The target is the sulfurtransferase complex subunit TusB from Pseudomonas.

Target sequence: MTTLHLFSRSPLLDAGALDGLSWVRGEDTVLLTGAAVEALRPGSVAAERLAQLPAEATLYALAEDVQARRLQAERTVTLIDYPTFVDLSVSCAKVISWT

Starting nanobody, numbered sequentially along the chain: QVQLVESGGGLVQAGGSLRLSCAASGFTPGVDIMAWFRRAPGKEREFVAAIEWNSGKTYYTDSVKGRFTISRDHAKNTVSLQMNSLRPEDTAVYYCARLESEEGENYYRLAWYWGQGTRVTVSA

Every structure and outcome here is computed rather than measured, so each effect on binding is at best a plausible estimate.

## Ile33Leu

Problem: What does Ile33Leu, in the binder's CDR1, do to the starting design?

Solution: The modelled interface improves, and this variant becomes the current lead. Isoleucine rests against target Phe85, whereas leucine meets target Tyr82. Moving the side chain's branch outward may give a better fit to this aromatic patch.

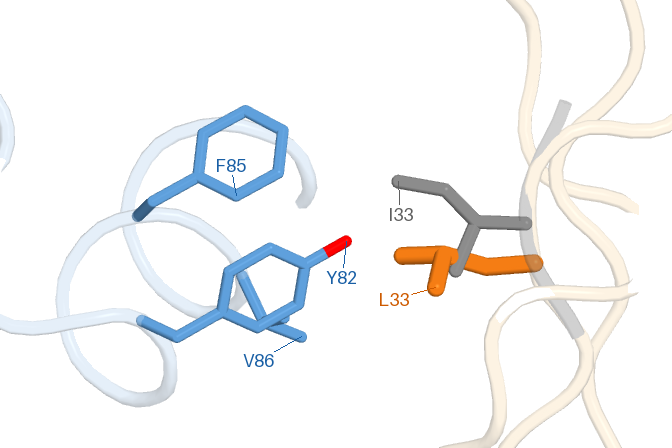
Ile33Leu, with the old side chain in gray, the new in orange, and target Tyr82, Phe85 and Val86 in blue. Dashes in these pictures mark polar contacts in a single prediction; the text counts only contacts that most of the models share.

## Tyr107Ile

Problem: How does Tyr107Ile, which removes an aromatic ring from CDR3, compare with the current lead?

Solution: The modelled interface is about as good, and Tyr107 stays. Isoleucine gives up tyrosine's packing against target Ile96 and Trp98. Its neighbors may compensate: binder Tyr108 shifts from target Thr99 to Trp98, and binder Arg109 gains contact with target Lys94.

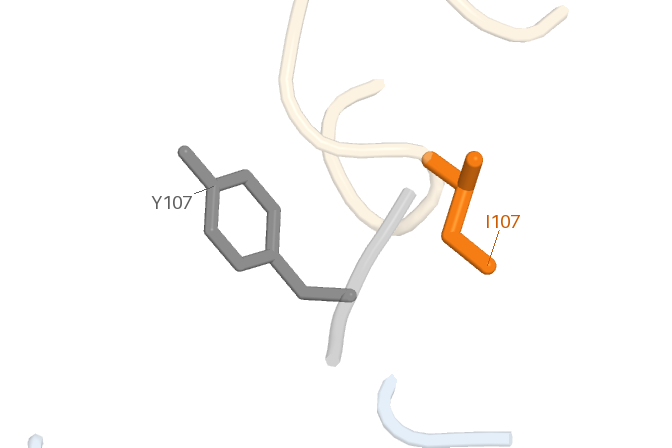
Tyr107Ile, with the old binder superimposed on the new pose.

## Glu52Phe

Problem: Glu52Phe trades a CDR2 acid for an aromatic ring. What follows?

Solution: The calculation disfavors it. Phenylalanine lies against target Tyr82, which glutamate only grazes, and binder Tyr59 gains a hydrogen bond to target Glu64. However, binder Leu33 loses its own contact with that tyrosine, suggesting that the new ring displaces it.

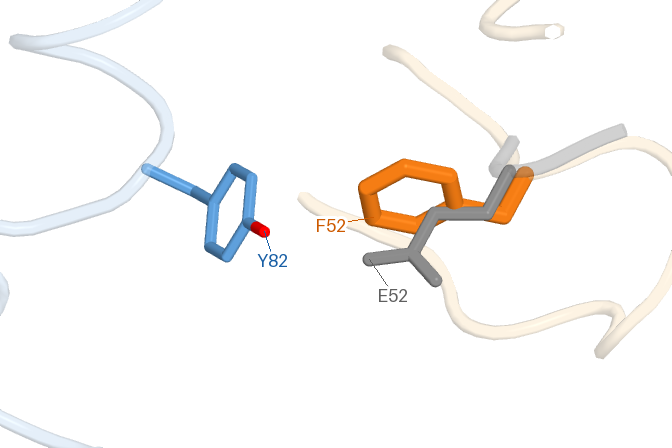
Glu52Phe beside target Tyr82.

## Trp112His

Problem: What happens when Trp112His places a smaller, more polar ring in CDR3?

Solution: The modelled interface deteriorates sharply. Tryptophan covers target Val86 and Val90 and hydrogen-bonds to target Ser89. The histidine variant cannot be placed reliably, so lost coverage of this helix is only a possible explanation.

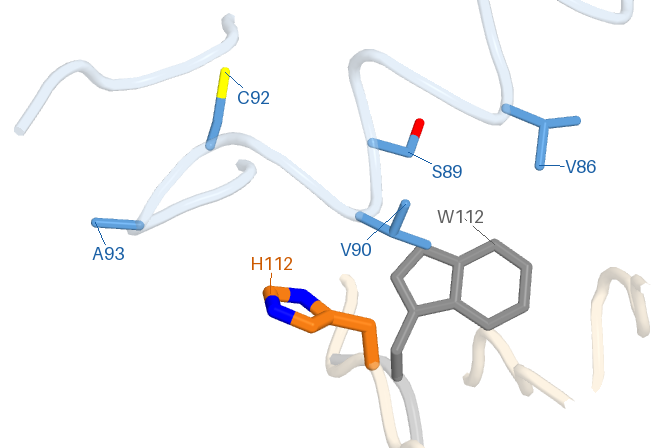
Trp112His with target Val86, Ser89, Val90, Cys92 and Ala93.

## Glu52Ile

Problem: How does Glu52Ile, an aliphatic substitution in CDR2, fare?

Solution: It is favored and joins the current lead. Like glutamate, isoleucine only brushes target Tyr82, but binder Tyr59 now packs against and hydrogen-bonds to target Glu64. Phe52 also allows that bond, so isoleucine's advantage may lie in removing the charge without displacing binder Leu33.

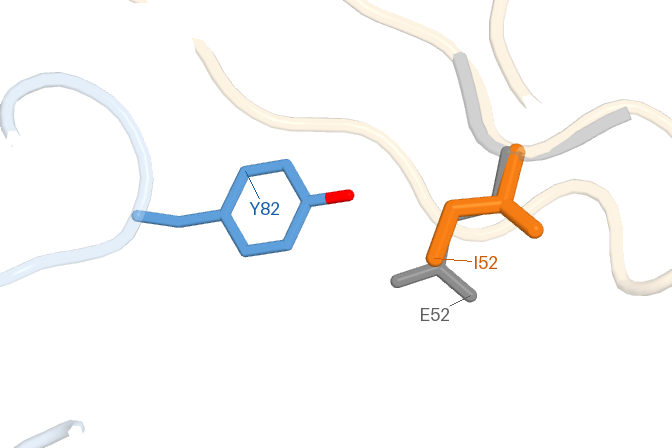
Glu52Ile beside target Tyr82.

## Leu110Phe

Problem: Leu110Phe enlarges a hydrophobic CDR3 side chain. What is the effect?

Solution: The modelled interface deteriorates. Phenylalanine keeps leucine's backbone hydrogen bond to target Val95 and its packing against target Val95 and Ser97, and even reaches target Leu6. Yet binder Arg109 loses touch with target Ile96, perhaps because the bulk shifts the loop.

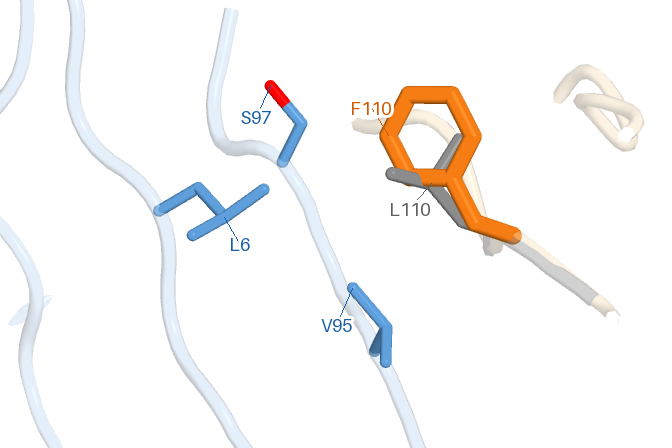
Leu110Phe with target Leu6, Val95 and Ser97.

## Leu110Tyr

Problem: What about Leu110Tyr, which brings a ring with a hydroxyl to the same site?

Solution: This too is disfavored. Tyrosine retains leucine's contacts and adds target Leu6, while binder Arg109 again parts from target Ile96. The hydroxyl finds no bonding partner on the target, and the ring appears to fit less well than leucine.

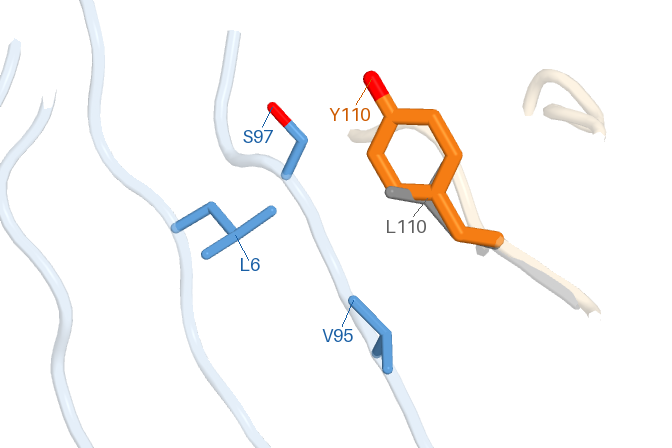
Leu110Tyr with target Leu6, Val95 and Ser97.

## Trp112Arg

Problem: How does the flexible, positive side chain of Trp112Arg perform in CDR3?

Solution: The calculation strongly disfavors it. Arginine hydrogen-bonds to the backbone of target Ser89, Cys92 and Ala93 but abandons tryptophan's packing against target Val86 and Val90. Contacts shift elsewhere too, and the polar bonds apparently cannot replace a broad nonpolar surface.

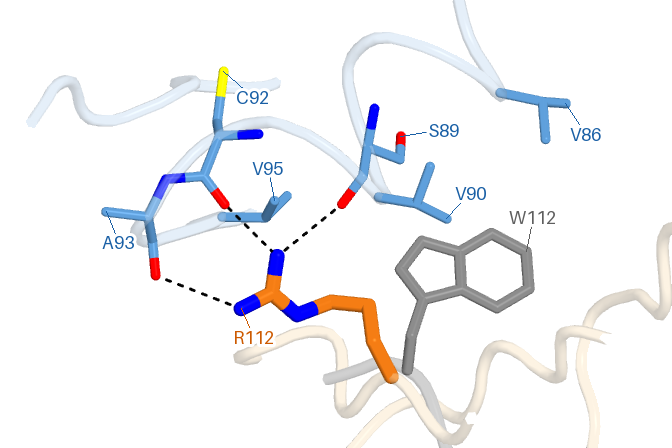
Trp112Arg with target Val86, Ser89, Val90, Cys92, Ala93 and Val95.

## Tyr59Val

Problem: Tyr59Val puts a short, branched residue in CDR2. What results?

Solution: The modelled interface deteriorates greatly. Valine still touches target Tyr82 and adds target Pro83, but loses tyrosine's hydrogen bond and packing with target Glu64. That loss of reach and of a polar tip probably accounts for the cost.

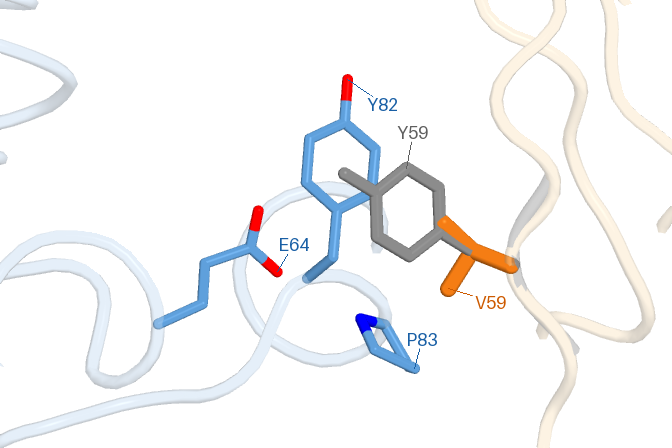
Tyr59Val with target Glu64, Tyr82 and Pro83.

## Trp112Tyr

Problem: What comes of exchanging one CDR3 aromatic for another in Trp112Tyr?

Solution: The variant is heavily disfavored. Tyrosine preserves the hydrogen bond to target Ser89 and contact with target Val90 but misses target Val86, and binder Arg109 leaves target Ile96. Spanning both valines seems to require tryptophan's double ring.

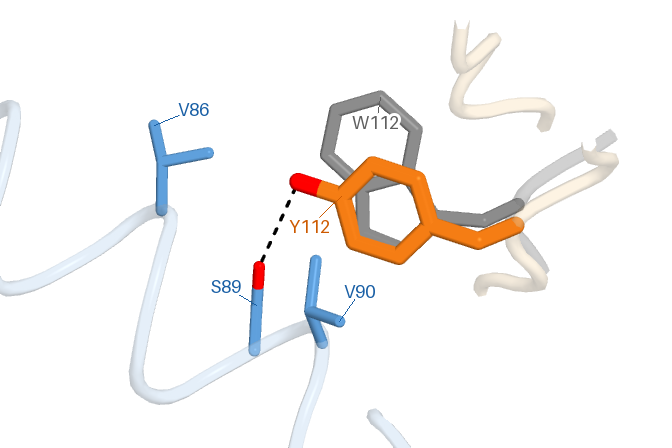
Trp112Tyr with target Val86, Ser89 and Val90.

## Lys57Tyr

Problem: Lys57Tyr replaces a CDR2 charge with a neutral ring. How does it rank?

Solution: It is strongly disfavored. Lysine forms a salt bridge with target Glu64, whereas tyrosine makes no lasting contact with the target. The charge pair therefore looks important.

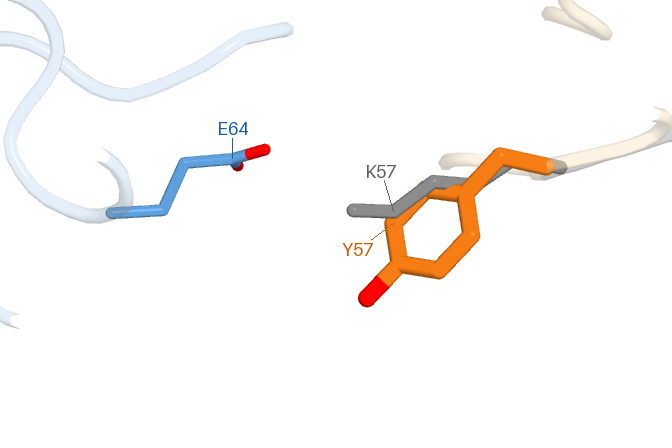
Lys57Tyr with target Glu64.

## Tyr108Glu

Problem: What does an acid do in CDR3 when introduced as Tyr108Glu?

Solution: The modelled interface holds roughly steady, and the current lead keeps Tyr108. Packing against target Thr99 disappears, but the backbone-to-backbone hydrogen bond with target Ser97 survives. This position seems to work mainly through its main chain.

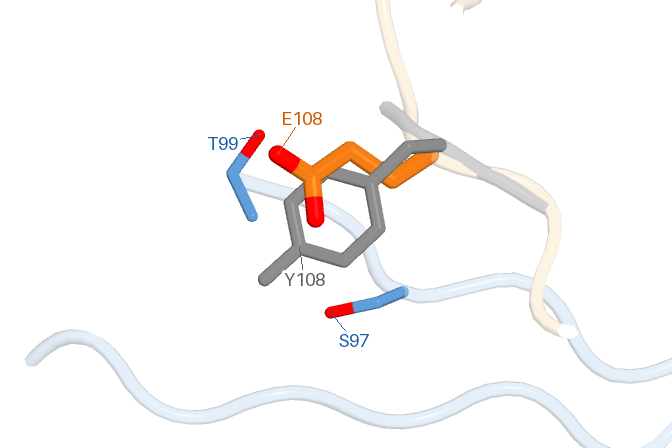
Tyr108Glu with target Ser97 and Thr99.

## Leu110Ile

Problem: Leu110Ile swaps a CDR3 residue for its isomer. What is the result?

Solution: The modelled interface deteriorates severely. Contacts with target Val95 and Ser97 persist, while binder Arg109 loses target Ile96, as with the aromatic substitutions. The contacts do not explain the larger penalty, though branching beside the backbone might strain the fit.

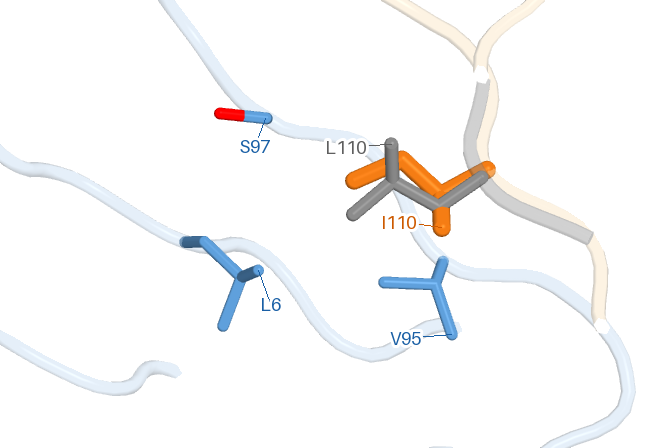
Leu110Ile with target Leu6, Val95 and Ser97.

## Tyr59Trp

Problem: How does CDR2 respond to the larger ring of Tyr59Trp?

Solution: The substitution is disfavored. Tryptophan stays against target Tyr82 but neither bonds to nor packs against target Glu64. Aromatic surface alone appears to do only part of tyrosine's job.

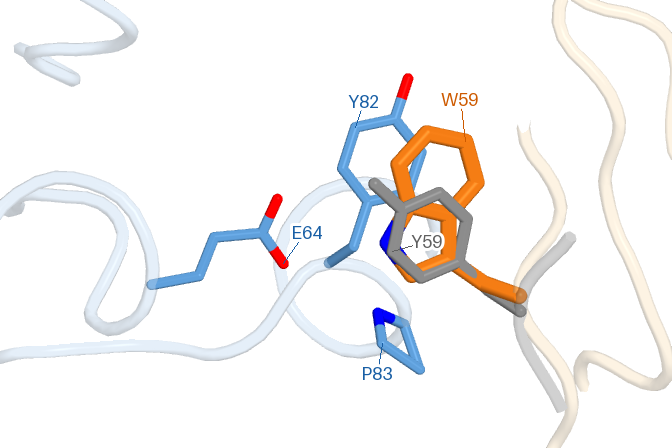
Tyr59Trp with target Glu64, Tyr82 and Pro83.

## Arg109Glu

Problem: Arg109Glu reverses a charge in CDR3. What happens?

Solution: The modelled interface improves, and the substitution is carried forward. Arginine leans on target Ile96, whereas glutamate lies against target Lys94. Arginine sits close to that lysine in the starting design, so relief of charge repulsion is a likely reason, although no salt bridge appears.

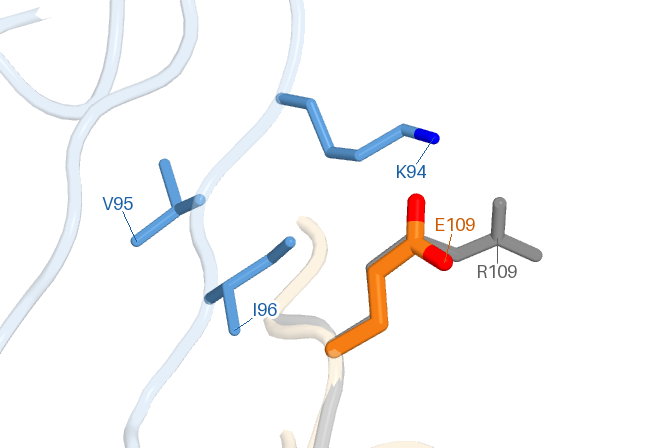
Arg109Glu with target Lys94, Val95 and Ile96.

## Tyr59Asp

Problem: What is the effect of Tyr59Asp, which gives CDR2 a small acid?

Solution: The calculation disfavors it by a wide margin. The variant's placement is too uncertain for its contacts to be read. Aspartate lacks the ring that meets target Tyr82, and it could repel target Glu64, tyrosine's hydrogen-bond partner.

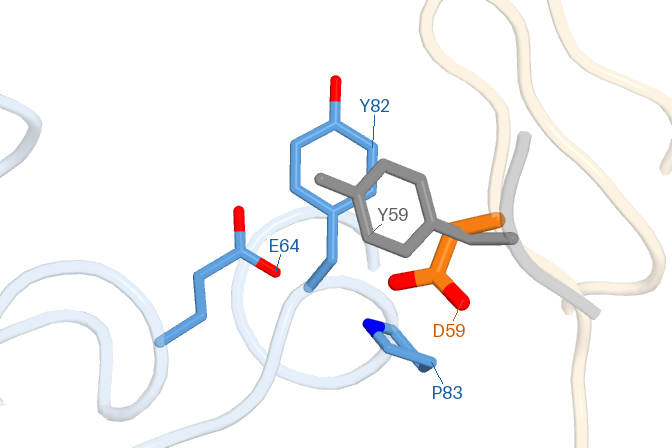
Tyr59Asp with target Glu64, Tyr82 and Pro83.

## Tyr107Phe

Problem: Tyr107Phe removes a hydroxyl from CDR3. How does the variant compare?

Solution: It is neither favored nor disfavored, so Tyr107 remains. Both rings sit against target Ile96 and Trp98, which suggests that the hydroxyl contributes little.

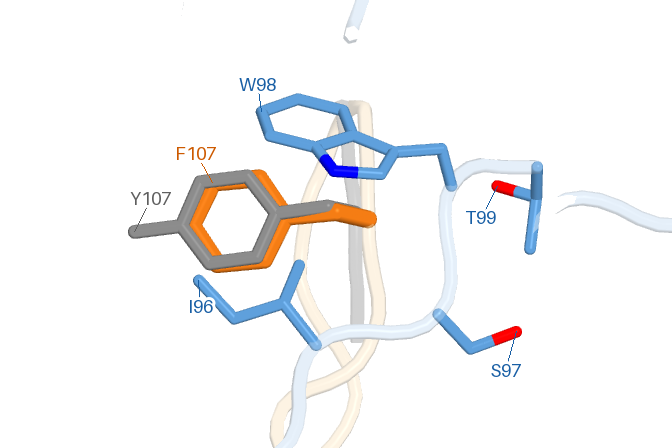
Tyr107Phe with target Ile96, Ser97, Trp98 and Thr99.

## Ala111Thr

Problem: What follows when Ala111Thr adds a small polar branch to CDR3?

Solution: The calculation favors this variant, making it the current lead. Neither residue touches the target consistently, but binder Glu109 gains packing against target Ile96. The benefit may be indirect, with threonine steadying the loop along the target strand.

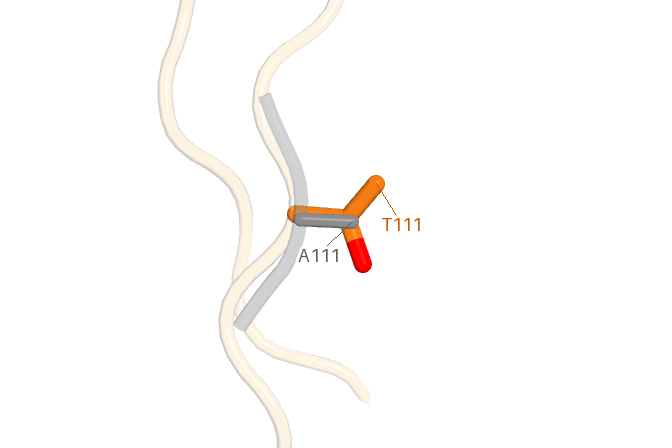
Close-up of Ala111Thr in the binder.

## Tyr107Leu

Problem: How does Tyr107Leu, an aliphatic replacement in CDR3, turn out?

Solution: The modelled interface deteriorates. Leucine keeps the contacts with target Ile96 and Trp98, but binder Glu109 loses its hold on target Ile96. Since isoleucine here sheds its contacts without penalty in an earlier lead, direct packing does not explain the result.

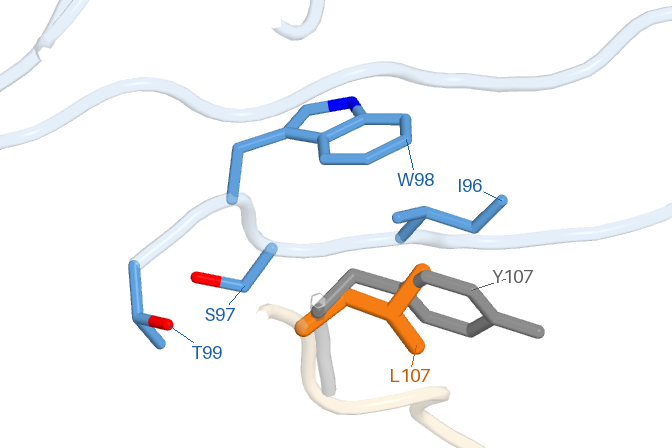
Tyr107Leu with target Ile96, Ser97, Trp98 and Thr99.

## What the predictions favor

The best variant is Ile33Leu/Glu52Ile/Arg109Glu/Ala111Thr. It is strongly favored over the starting design, and its interface is predicted with confidence.

Final sequence: QVQLVESGGGLVQAGGSLRLSCAASGFTPGVDLMAWFRRAPGKEREFVAAIIWNSGKTYYTDSVKGRFTISRDHAKNTVSLQMNSLRPEDTAVYYCARLESEEGENYYELTWYWGQGTRVTVSA

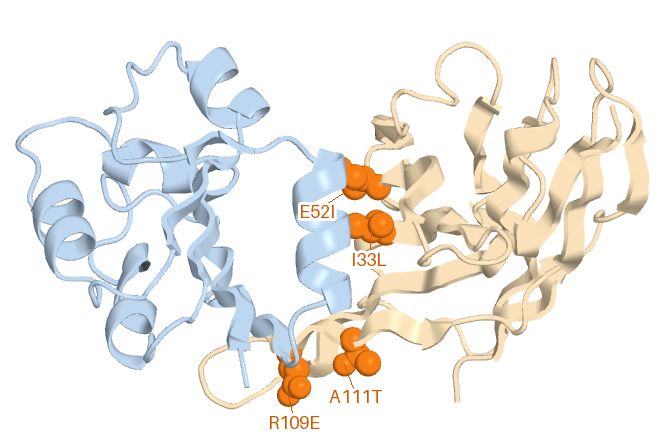
The final complex, with the target in pale blue, the binder in pale orange and the substituted side chains as orange spheres.

On TusB's helical surface, the predictions favor hydrophobic cover. Binder Trp112 spans target Val86 and Val90 and bonds to target Ser89, while framework Phe37, Phe47 and Trp114 line the same helix. Around target Tyr82, medium aliphatic residues are preferred at binder positions 33 and 52. Target Glu64 is best served by both a salt bridge from binder Lys57 and a hydrogen bond from binder Tyr59.

Along the target's terminal strand, the favored design pairs the backbones of binder residues 108 and 110 with target Ser97 and Val95, respectively. The calculation prefers leucine at binder position 110, threonine at 111 and an acid at 109, next to target Lys94. Binder position 108 tolerates glutamate, and 107 accepts phenylalanine or isoleucine, though leucine is disfavored.

The predictions argue against replacing binder Trp112, Tyr59, Lys57 or Leu110, placing phenylalanine at 52, or keeping a positive charge at 109. Added contacts tend not to be rewarded when they come at the expense of existing ones.